Mutations in a nanobody modeled against a Streptomyces DUF6299 protein

A lone histidine, set in a strand between a proline and a phenylalanine, marked the site examined on the target, a DUF6299 domain-containing protein from Streptomyces. The binder was a 126-residue nanobody (VHH). All structures and all changes in binding were predicted by computation, and none was checked by measurement.

Target sequence: MTETVTVDAPARLAADGNVTVSGTYRCADSKGPTFVSSSIGQKDSTNRYAIGGTVAECDGKVHRWENKSKPAPATLKRGKADVEATIVELRPMEGLGGLPLPHFHAALKKNVTLSKA

Starting nanobody: DVQLVESGGGLVQAGGSLRVSCAASGRNLNFNLEGWFRQAPGKEREFVAAILVPLGLPYYADSVKGRFTISRDSAKNTVYLQMNSLKPEDTAVYYCAASQRTTPDVGSVLDYFDYWGQGTQVTVSS

Co-folded model of the target and the binder:
Amino acid sequence: MTETVTVDAPARLAADGNVTVSGTYRCADSKGPTFVSSSIGQKDSTNRYAIGGTVAECDGKVHRWENKSKPAPATLKRGKADVEATIVELRPMEGLGGLPLPHFHAALKKNVTLSKA
Amino acid sequence: DVQLVESGGGLVQAGGSLRVSCAASGRNLNFNLEGWFRQAPGKEREFVAAILVPLGLPYYADSVKGRFTISRDSAKNTVYLQMNSLKPEDTAVYYCAASQRTTPDVGSVLDYFDYWGQGTQVTVSS
């Protein structure tokens, strides 16, 4: 079974600065808390902005995700952007003082248009 | 060629505060995990705090919860550790560490981190 994550085009930039990114995912065999995480960047900047997270159900079925966040300071503009989305599982290791280590089930980087919401 | 450089260490009295910084430079600064470890003389390096970068989630060792705050400035590629209510047992060299690994197939937490700074000394006097 192939684990996947997709990113919808376009992504949305609201007047209040909130950015919304979304897509689909499918994962299986998760042993710990698992999330769809995302970030967005634009080619005029070296910075990437984390855009929320969605709790993932890794049951082998396709589900939708939607992440929304207001990056601060907001320097994002409508136009060309890229979104990275990952399915990340947090696996606690014995003796780690509670630090869970990430296990990535899938990842996708996709060029999108950041459009008016 | 990733480089991590800590700053902000020093001498502080017990009960005081100190902020240490870790600036990252180089190519491909796409870290999945960034954080702080510390090592006191004669002891093993131990976990202090970390951020799971894609989600912005902080994690703390039990010994520092409520006193230390980790934060990240993505615009500056810099991670901070705000240390409040410092105790003499917080005296150590503090190391910044980062990982780009995608799986936890390692024998110890220290092996998960491939990039380390040189360390900054924090000394808490009574």

Residues were numbered sequentially along each chain, not by an antibody scheme. Each trial mutated the incumbent, meaning the best design so far, and was compared with it. The starting nanobody could not be placed on the target with confidence.

1. The mutations p.Tyr112His and p.Phe113Lys were made together in CDR3, where neither original residue had contacts that could be assigned. In the model, the pair appeared to impair binding, and it was not retained. The complex remained uncertain, so no contact explained the decline, and neither mutation could be singled out.

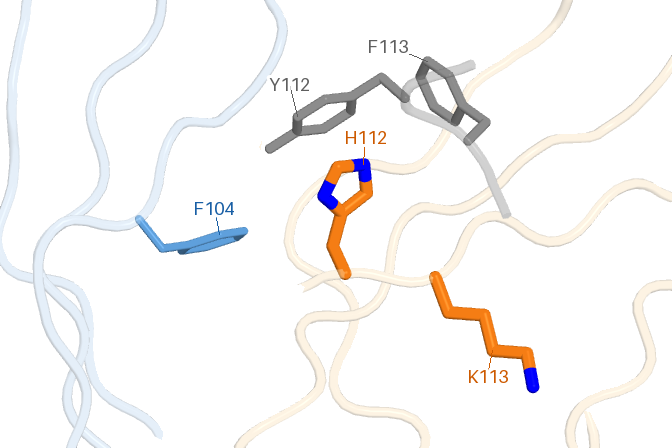
The p.Tyr112His and p.Phe113Lys mutations near target Phe104, with the old binder laid onto the new pose, old side chains in gray, new ones in orange and target residues in blue. Only one of the repeated predictions is pictured each time, with dashes for its possible hydrogen bonds; some don't hold up in repeat predictions, and the text doesn't count them.

2. The mutation p.Tyr112Leu replaced the same tyrosine, still without known partners, with an aliphatic side chain. The variant was predicted to lose affinity, and the starting design remained the incumbent. Again no reliable binding mode emerged from which to read a cause.

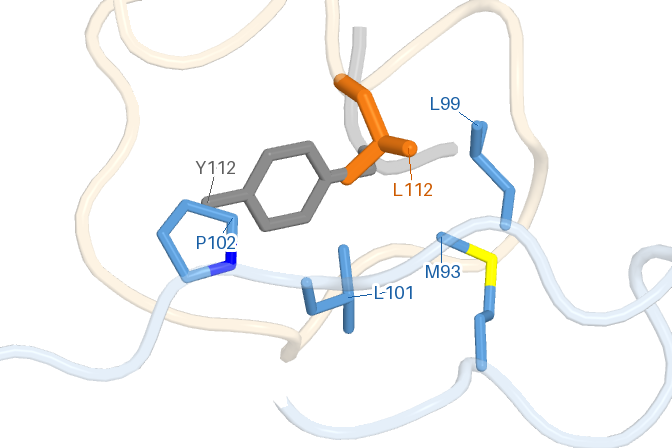
The p.Tyr112Leu mutation with target Met93, Leu99, Leu101 and Pro102.

3. The mutation p.Pro104Ala removed a CDR3 proline whose contacts were likewise undefined. The predicted outcome was, in brief, far better, and the variant became the incumbent. A confident pose appeared, in which binder Ala104 packed against target Arg91 and formed a backbone hydrogen bond to target His103. Proline lacks an amide hydrogen and restricts the backbone, so alanine may have supplied a missing donor, let the loop settle against the target strand, or both.

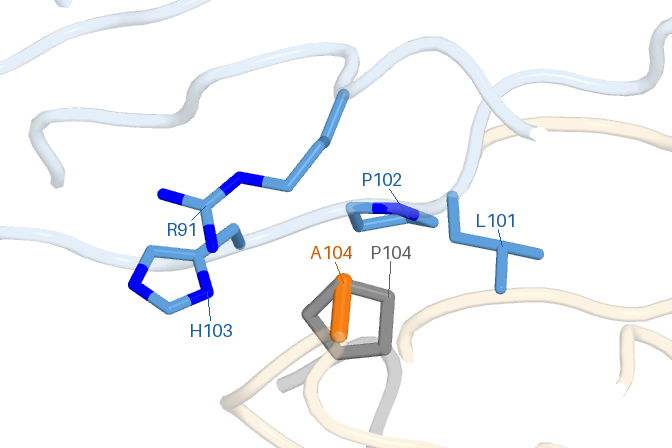
The p.Pro104Ala mutation with target Arg91, Leu101, Pro102 and His103.

4. The mutation p.Arg101Phe altered a CDR3 arginine that only grazed target Phe104. It was expected to lower affinity and was set aside. The nanobody adopted a different pose, with the new phenylalanine against target Phe35, Val88, Leu90 and Pro102 and its backbone hydrogen-bonded to target Ser37. The hydrophobic patch suited an aromatic ring, but the new arrangement presumably gave up more than that ring gained.

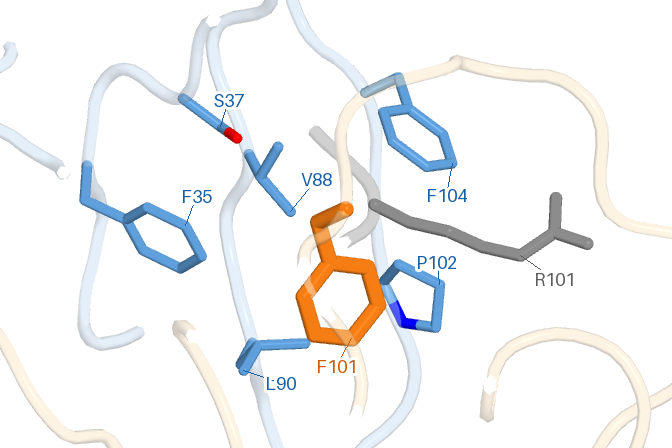
The p.Arg101Phe mutation, with the old binder laid onto the new pose, and target Phe35, Ser37, Val88, Leu90, Pro102 and Phe104.

5. The mutation p.Leu110Val shortened a CDR3 side chain that rested on Leu96 in a target loop. As modeled, it appeared to weaken binding, and leucine was kept. Valine made no persistent contact with the target. Although also hydrophobic, it is a carbon shorter and branches close to the backbone, and it probably could not reach the loop.

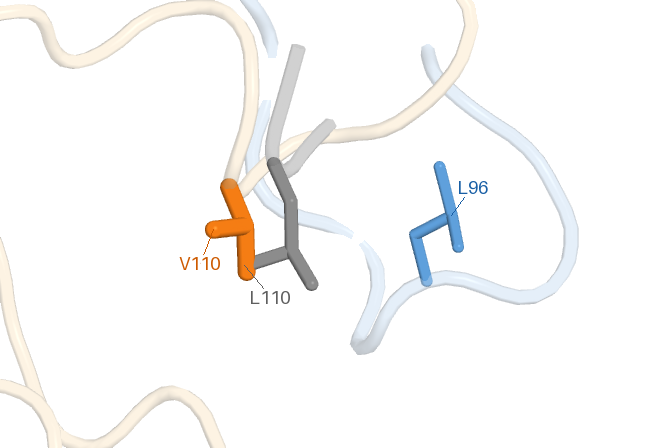
The p.Leu110Val mutation with target Leu96.

6. The mutation p.Asn30Arg placed a long, positively charged side chain in CDR1, where asparagine had no stable contact with the target. The variant was predicted to gain affinity and replaced the incumbent. Binder Arg30 formed a salt bridge with target Glu84, while also lying near the positive charge of target Arg48. The attraction apparently outweighed that repulsion.

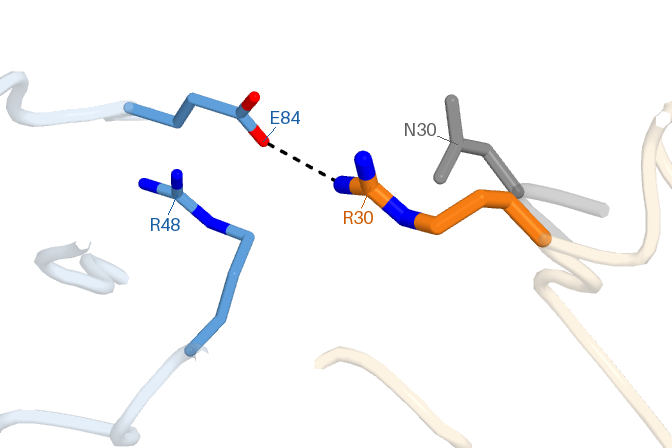
The p.Asn30Arg mutation with target Arg48 and Glu84.

7. The mutation p.Leu33Phe enlarged a CDR1 residue that packed against target Pro102. The computed result could be summed up as far worse, and the mutation was discarded. The variant no longer had a dependable pose. A rigid ring may have been too bulky for the space that leucine filled, although no contacts were available to confirm this.

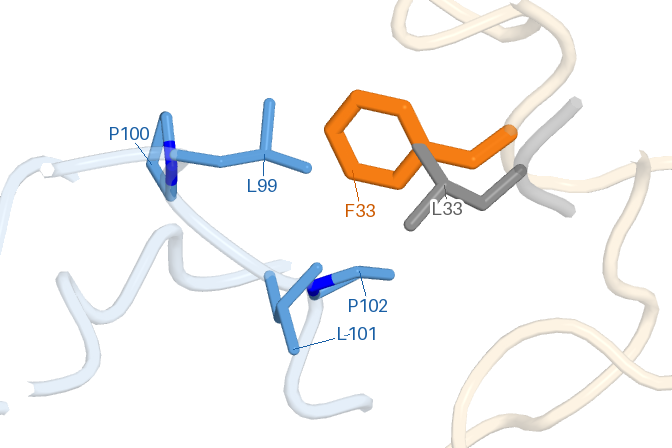
The p.Leu33Phe mutation with target Leu99, Pro100, Leu101 and Pro102.

8. The mutations p.Pro54Ile in CDR2 and p.Thr103Ser in CDR3 were combined. The proline had packed against target Val88 and Phe104, with a backbone hydrogen bond to target Ser37, and the threonine had lain against target His103. Together the mutations were expected to raise affinity, and both were carried forward. Ile54 preserved the proline's contacts and also reached target Thr86, whereas Ser103 only brushed target Pro102 and His103. Elsewhere, binder Ala104 gained packing against target Leu101, and binder Tyr59 lost a hydrogen bond to the backbone of target Gly98. Broader coverage of the strands by isoleucine was a plausible cause, but neither mutation was tested alone.

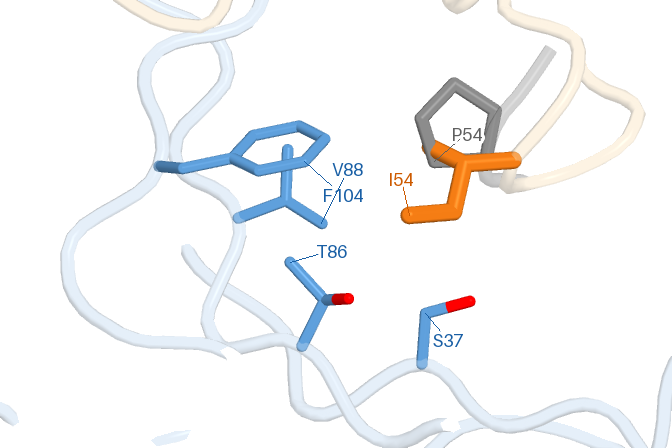
The p.Pro54Ile mutation with target Ser37, Thr86, Val88 and Phe104.

9. The mutations p.Leu55Phe in CDR2 and p.Tyr112Phe in CDR3 were introduced together. The leucine had contacted target Phe35, Val88 and Leu90, while the tyrosine had packed against target Leu101 and Pro102 and hydrogen-bonded to the backbone of the latter. The modeled pair appeared to leave binding about the same, and the incumbent stood. Both phenylalanines kept the earlier packing, but the hydrogen bond disappeared with the hydroxyl group. Binder Leu110 and Phe113 also lost touch with target Leu96 and Leu99, respectively. At position 112 the ring seemed to matter more than its hydroxyl, in keeping with the earlier predicted loss with leucine.

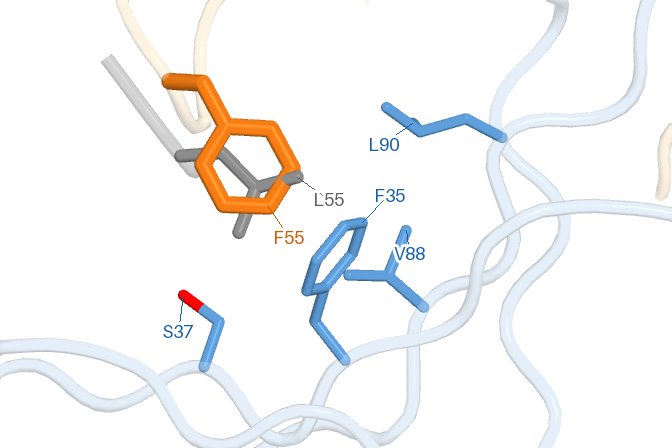
The p.Leu55Phe mutation with target Phe35, Ser37, Val88 and Leu90.

10. The mutation p.Gly56Asp added a negative charge at a CDR2 position with no lasting target contact. The variant was predicted to keep roughly the affinity of the incumbent and was not adopted. Aspartate found no partner on the target either, which probably explained why it mattered so little.

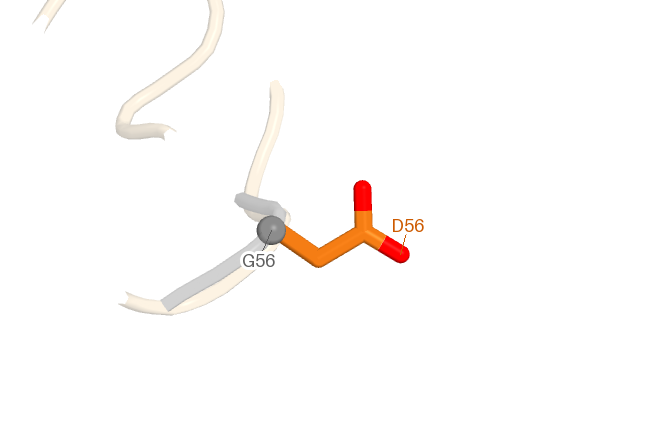
The p.Gly56Asp mutation, with no target residue close enough to be drawn.

11. The mutation p.Thr102Gly removed the side chain of a CDR3 residue that packed against target Phe104 and shared a backbone-to-backbone hydrogen bond with it. In a word, the prediction was worse, and threonine stayed. Glycine preserved the hydrogen bond but not the packing. The backbone pairing alone was apparently insufficient, and the flexibility of glycine may have added to the cost.

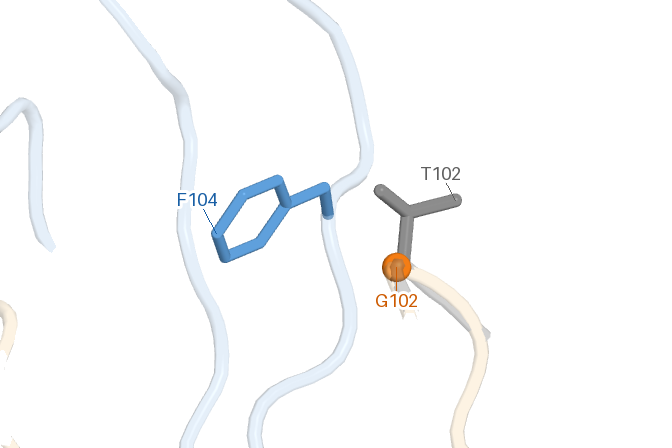
The p.Thr102Gly mutation with target Phe104.

12. The mutations p.Leu55Phe and p.Thr102Tyr put aromatic rings in place of the leucine on target Phe35, Val88 and Leu90 and the threonine on target Phe104. They were expected to leave affinity essentially intact, and the incumbent was unchanged. Tyr102 retained both the hydrogen bond and the packing with target Phe104, which supported the inference that this position needed a side chain but tolerated different sizes. Phe55 contacted target Phe35 and Leu90 but not Val88. Binder Tyr59 gained packing against target Gly98, while binder Val109 parted from target Met93 and Leu101, and binder Leu110 from target Leu96. Gains and losses may have offset each other.

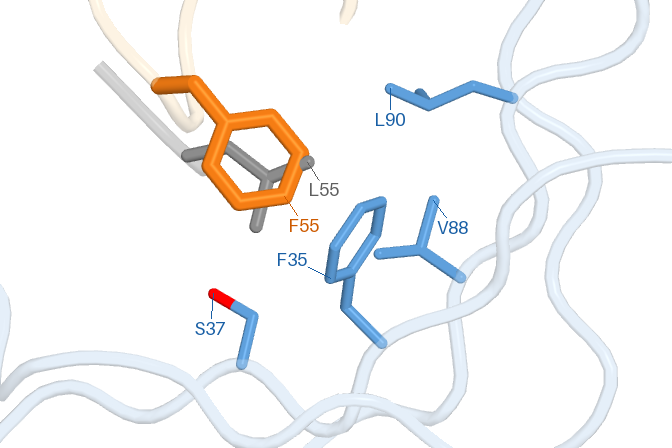
The p.Leu55Phe mutation, made alongside p.Thr102Tyr, with target Phe35, Ser37, Val88 and Leu90.

13. The mutation p.Leu55Phe was examined alone, replacing the leucine that lay on target Phe35, Val88 and Leu90. Modeled binding appeared largely unaffected, and leucine was retained. The ring covered the same target residues, so its extra bulk seemed to bring no advantage. Binder Leu110 and Phe113 lost their loop contacts as in trial 9, showing that those losses did not require p.Tyr112Phe.

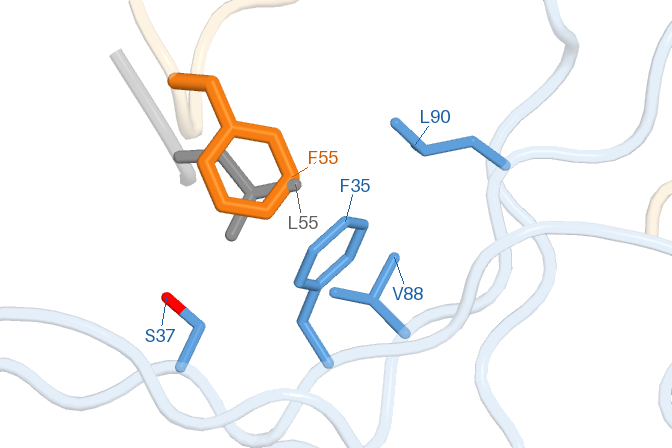
The p.Leu55Phe mutation alone, with target Phe35, Ser37, Val88 and Leu90.

14. The mutations p.Ala50Val in CDR2 and p.Val109Leu in CDR3 enlarged neighbors of a hydrophobic target loop. The alanine had touched target Leu99, and the valine target Met93, Leu96 and Leu101. The variant was predicted to lose affinity and was dropped. Val50 still met target Leu99, and Leu109 exchanged the valine's partners for that same residue. Binder Phe47 and Leu110 both lost target Leu96, and binder Ala104 lost target Leu101. The added bulk probably disturbed the fit around the loop, though the effect could not be assigned to either mutation.

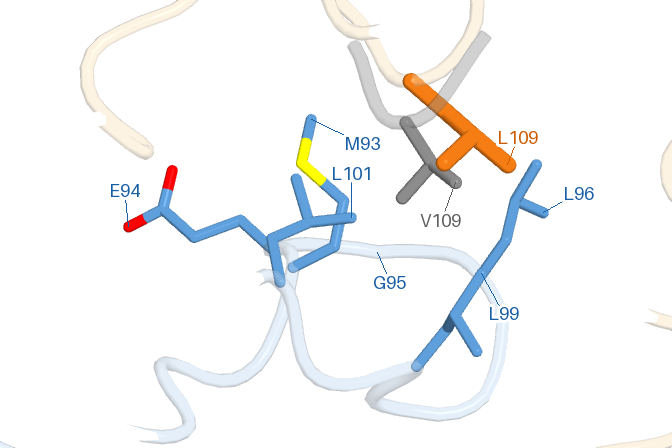
The p.Val109Leu mutation with target Met93, Glu94, Gly95, Leu96, Leu99 and Leu101.

15. The mutation p.Ala104Pro restored the original CDR3 residue where alanine packed against target Arg91, Leu101 and His103 and made a backbone hydrogen bond to His103. The predicted outcome was far worse, and alanine was kept. Proline packed against the same residues, but the hydrogen bond was gone, as was a salt bridge between binder Asp105 and target Arg91. Together with trial 3, this suggested that the position depended on its backbone amide and geometry more than on packing.

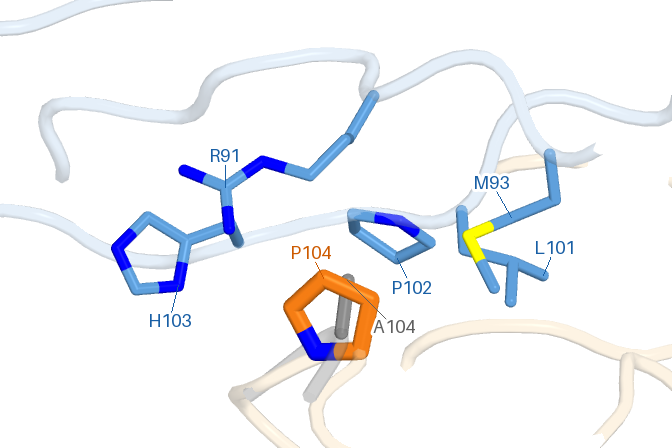
The p.Ala104Pro mutation with target Arg91, Met93, Leu101, Pro102 and His103.

The best design overall was that of trial 8, carrying p.Asn30Arg, p.Pro54Ile, p.Thr103Ser and p.Pro104Ala. It had a confidently modeled interface and was predicted to bind far better than the starting nanobody.

Final nanobody: DVQLVESGGGLVQAGGSLRVSCAASGRNLRFNLEGWFRQAPGKEREFVAAILVILGLPYYADSVKGRFTISRDSAKNTVYLQMNSLKPEDTAVYYCAASQRTSADVGSVLDYFDYWGQGTQVTVSS

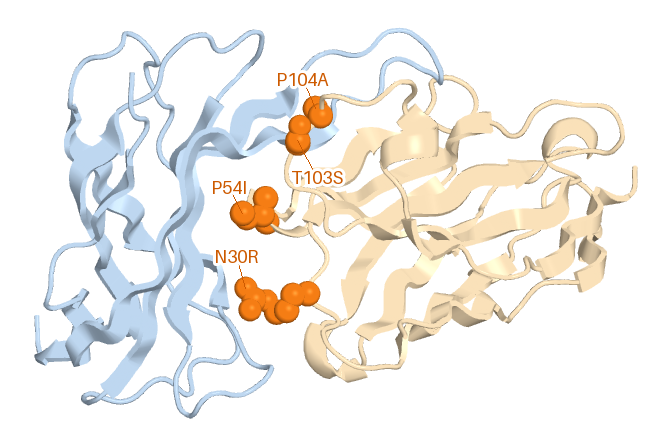
The whole final complex, with the target in pale blue, the binder in pale orange and side chains that differ from the start as orange spheres.

The predictions favored a binder whose CDR3 backbone could hydrogen-bond to target His103 and Phe104, with alanine at binder position 104 and a side chain, threonine or tyrosine, at 102. They also favored hydrophobic coverage of the target strands by binder Ile54 and by leucine or phenylalanine at 55, and of target Pro102 by binder Leu33 and an aromatic ring at 112. The target loop from Met93 to Pro100 was held by binder Phe47, Ala50, Tyr59, Val109, Leu110 and Phe113. Salt bridges joined binder Arg30 to target Glu84 and binder Asp105 to target Arg91. In the binder, the predictions argued against proline at 104, glycine at 102, phenylalanine at 33 or 101, a shorter side chain at 110, and enlarging 50 and 109 together.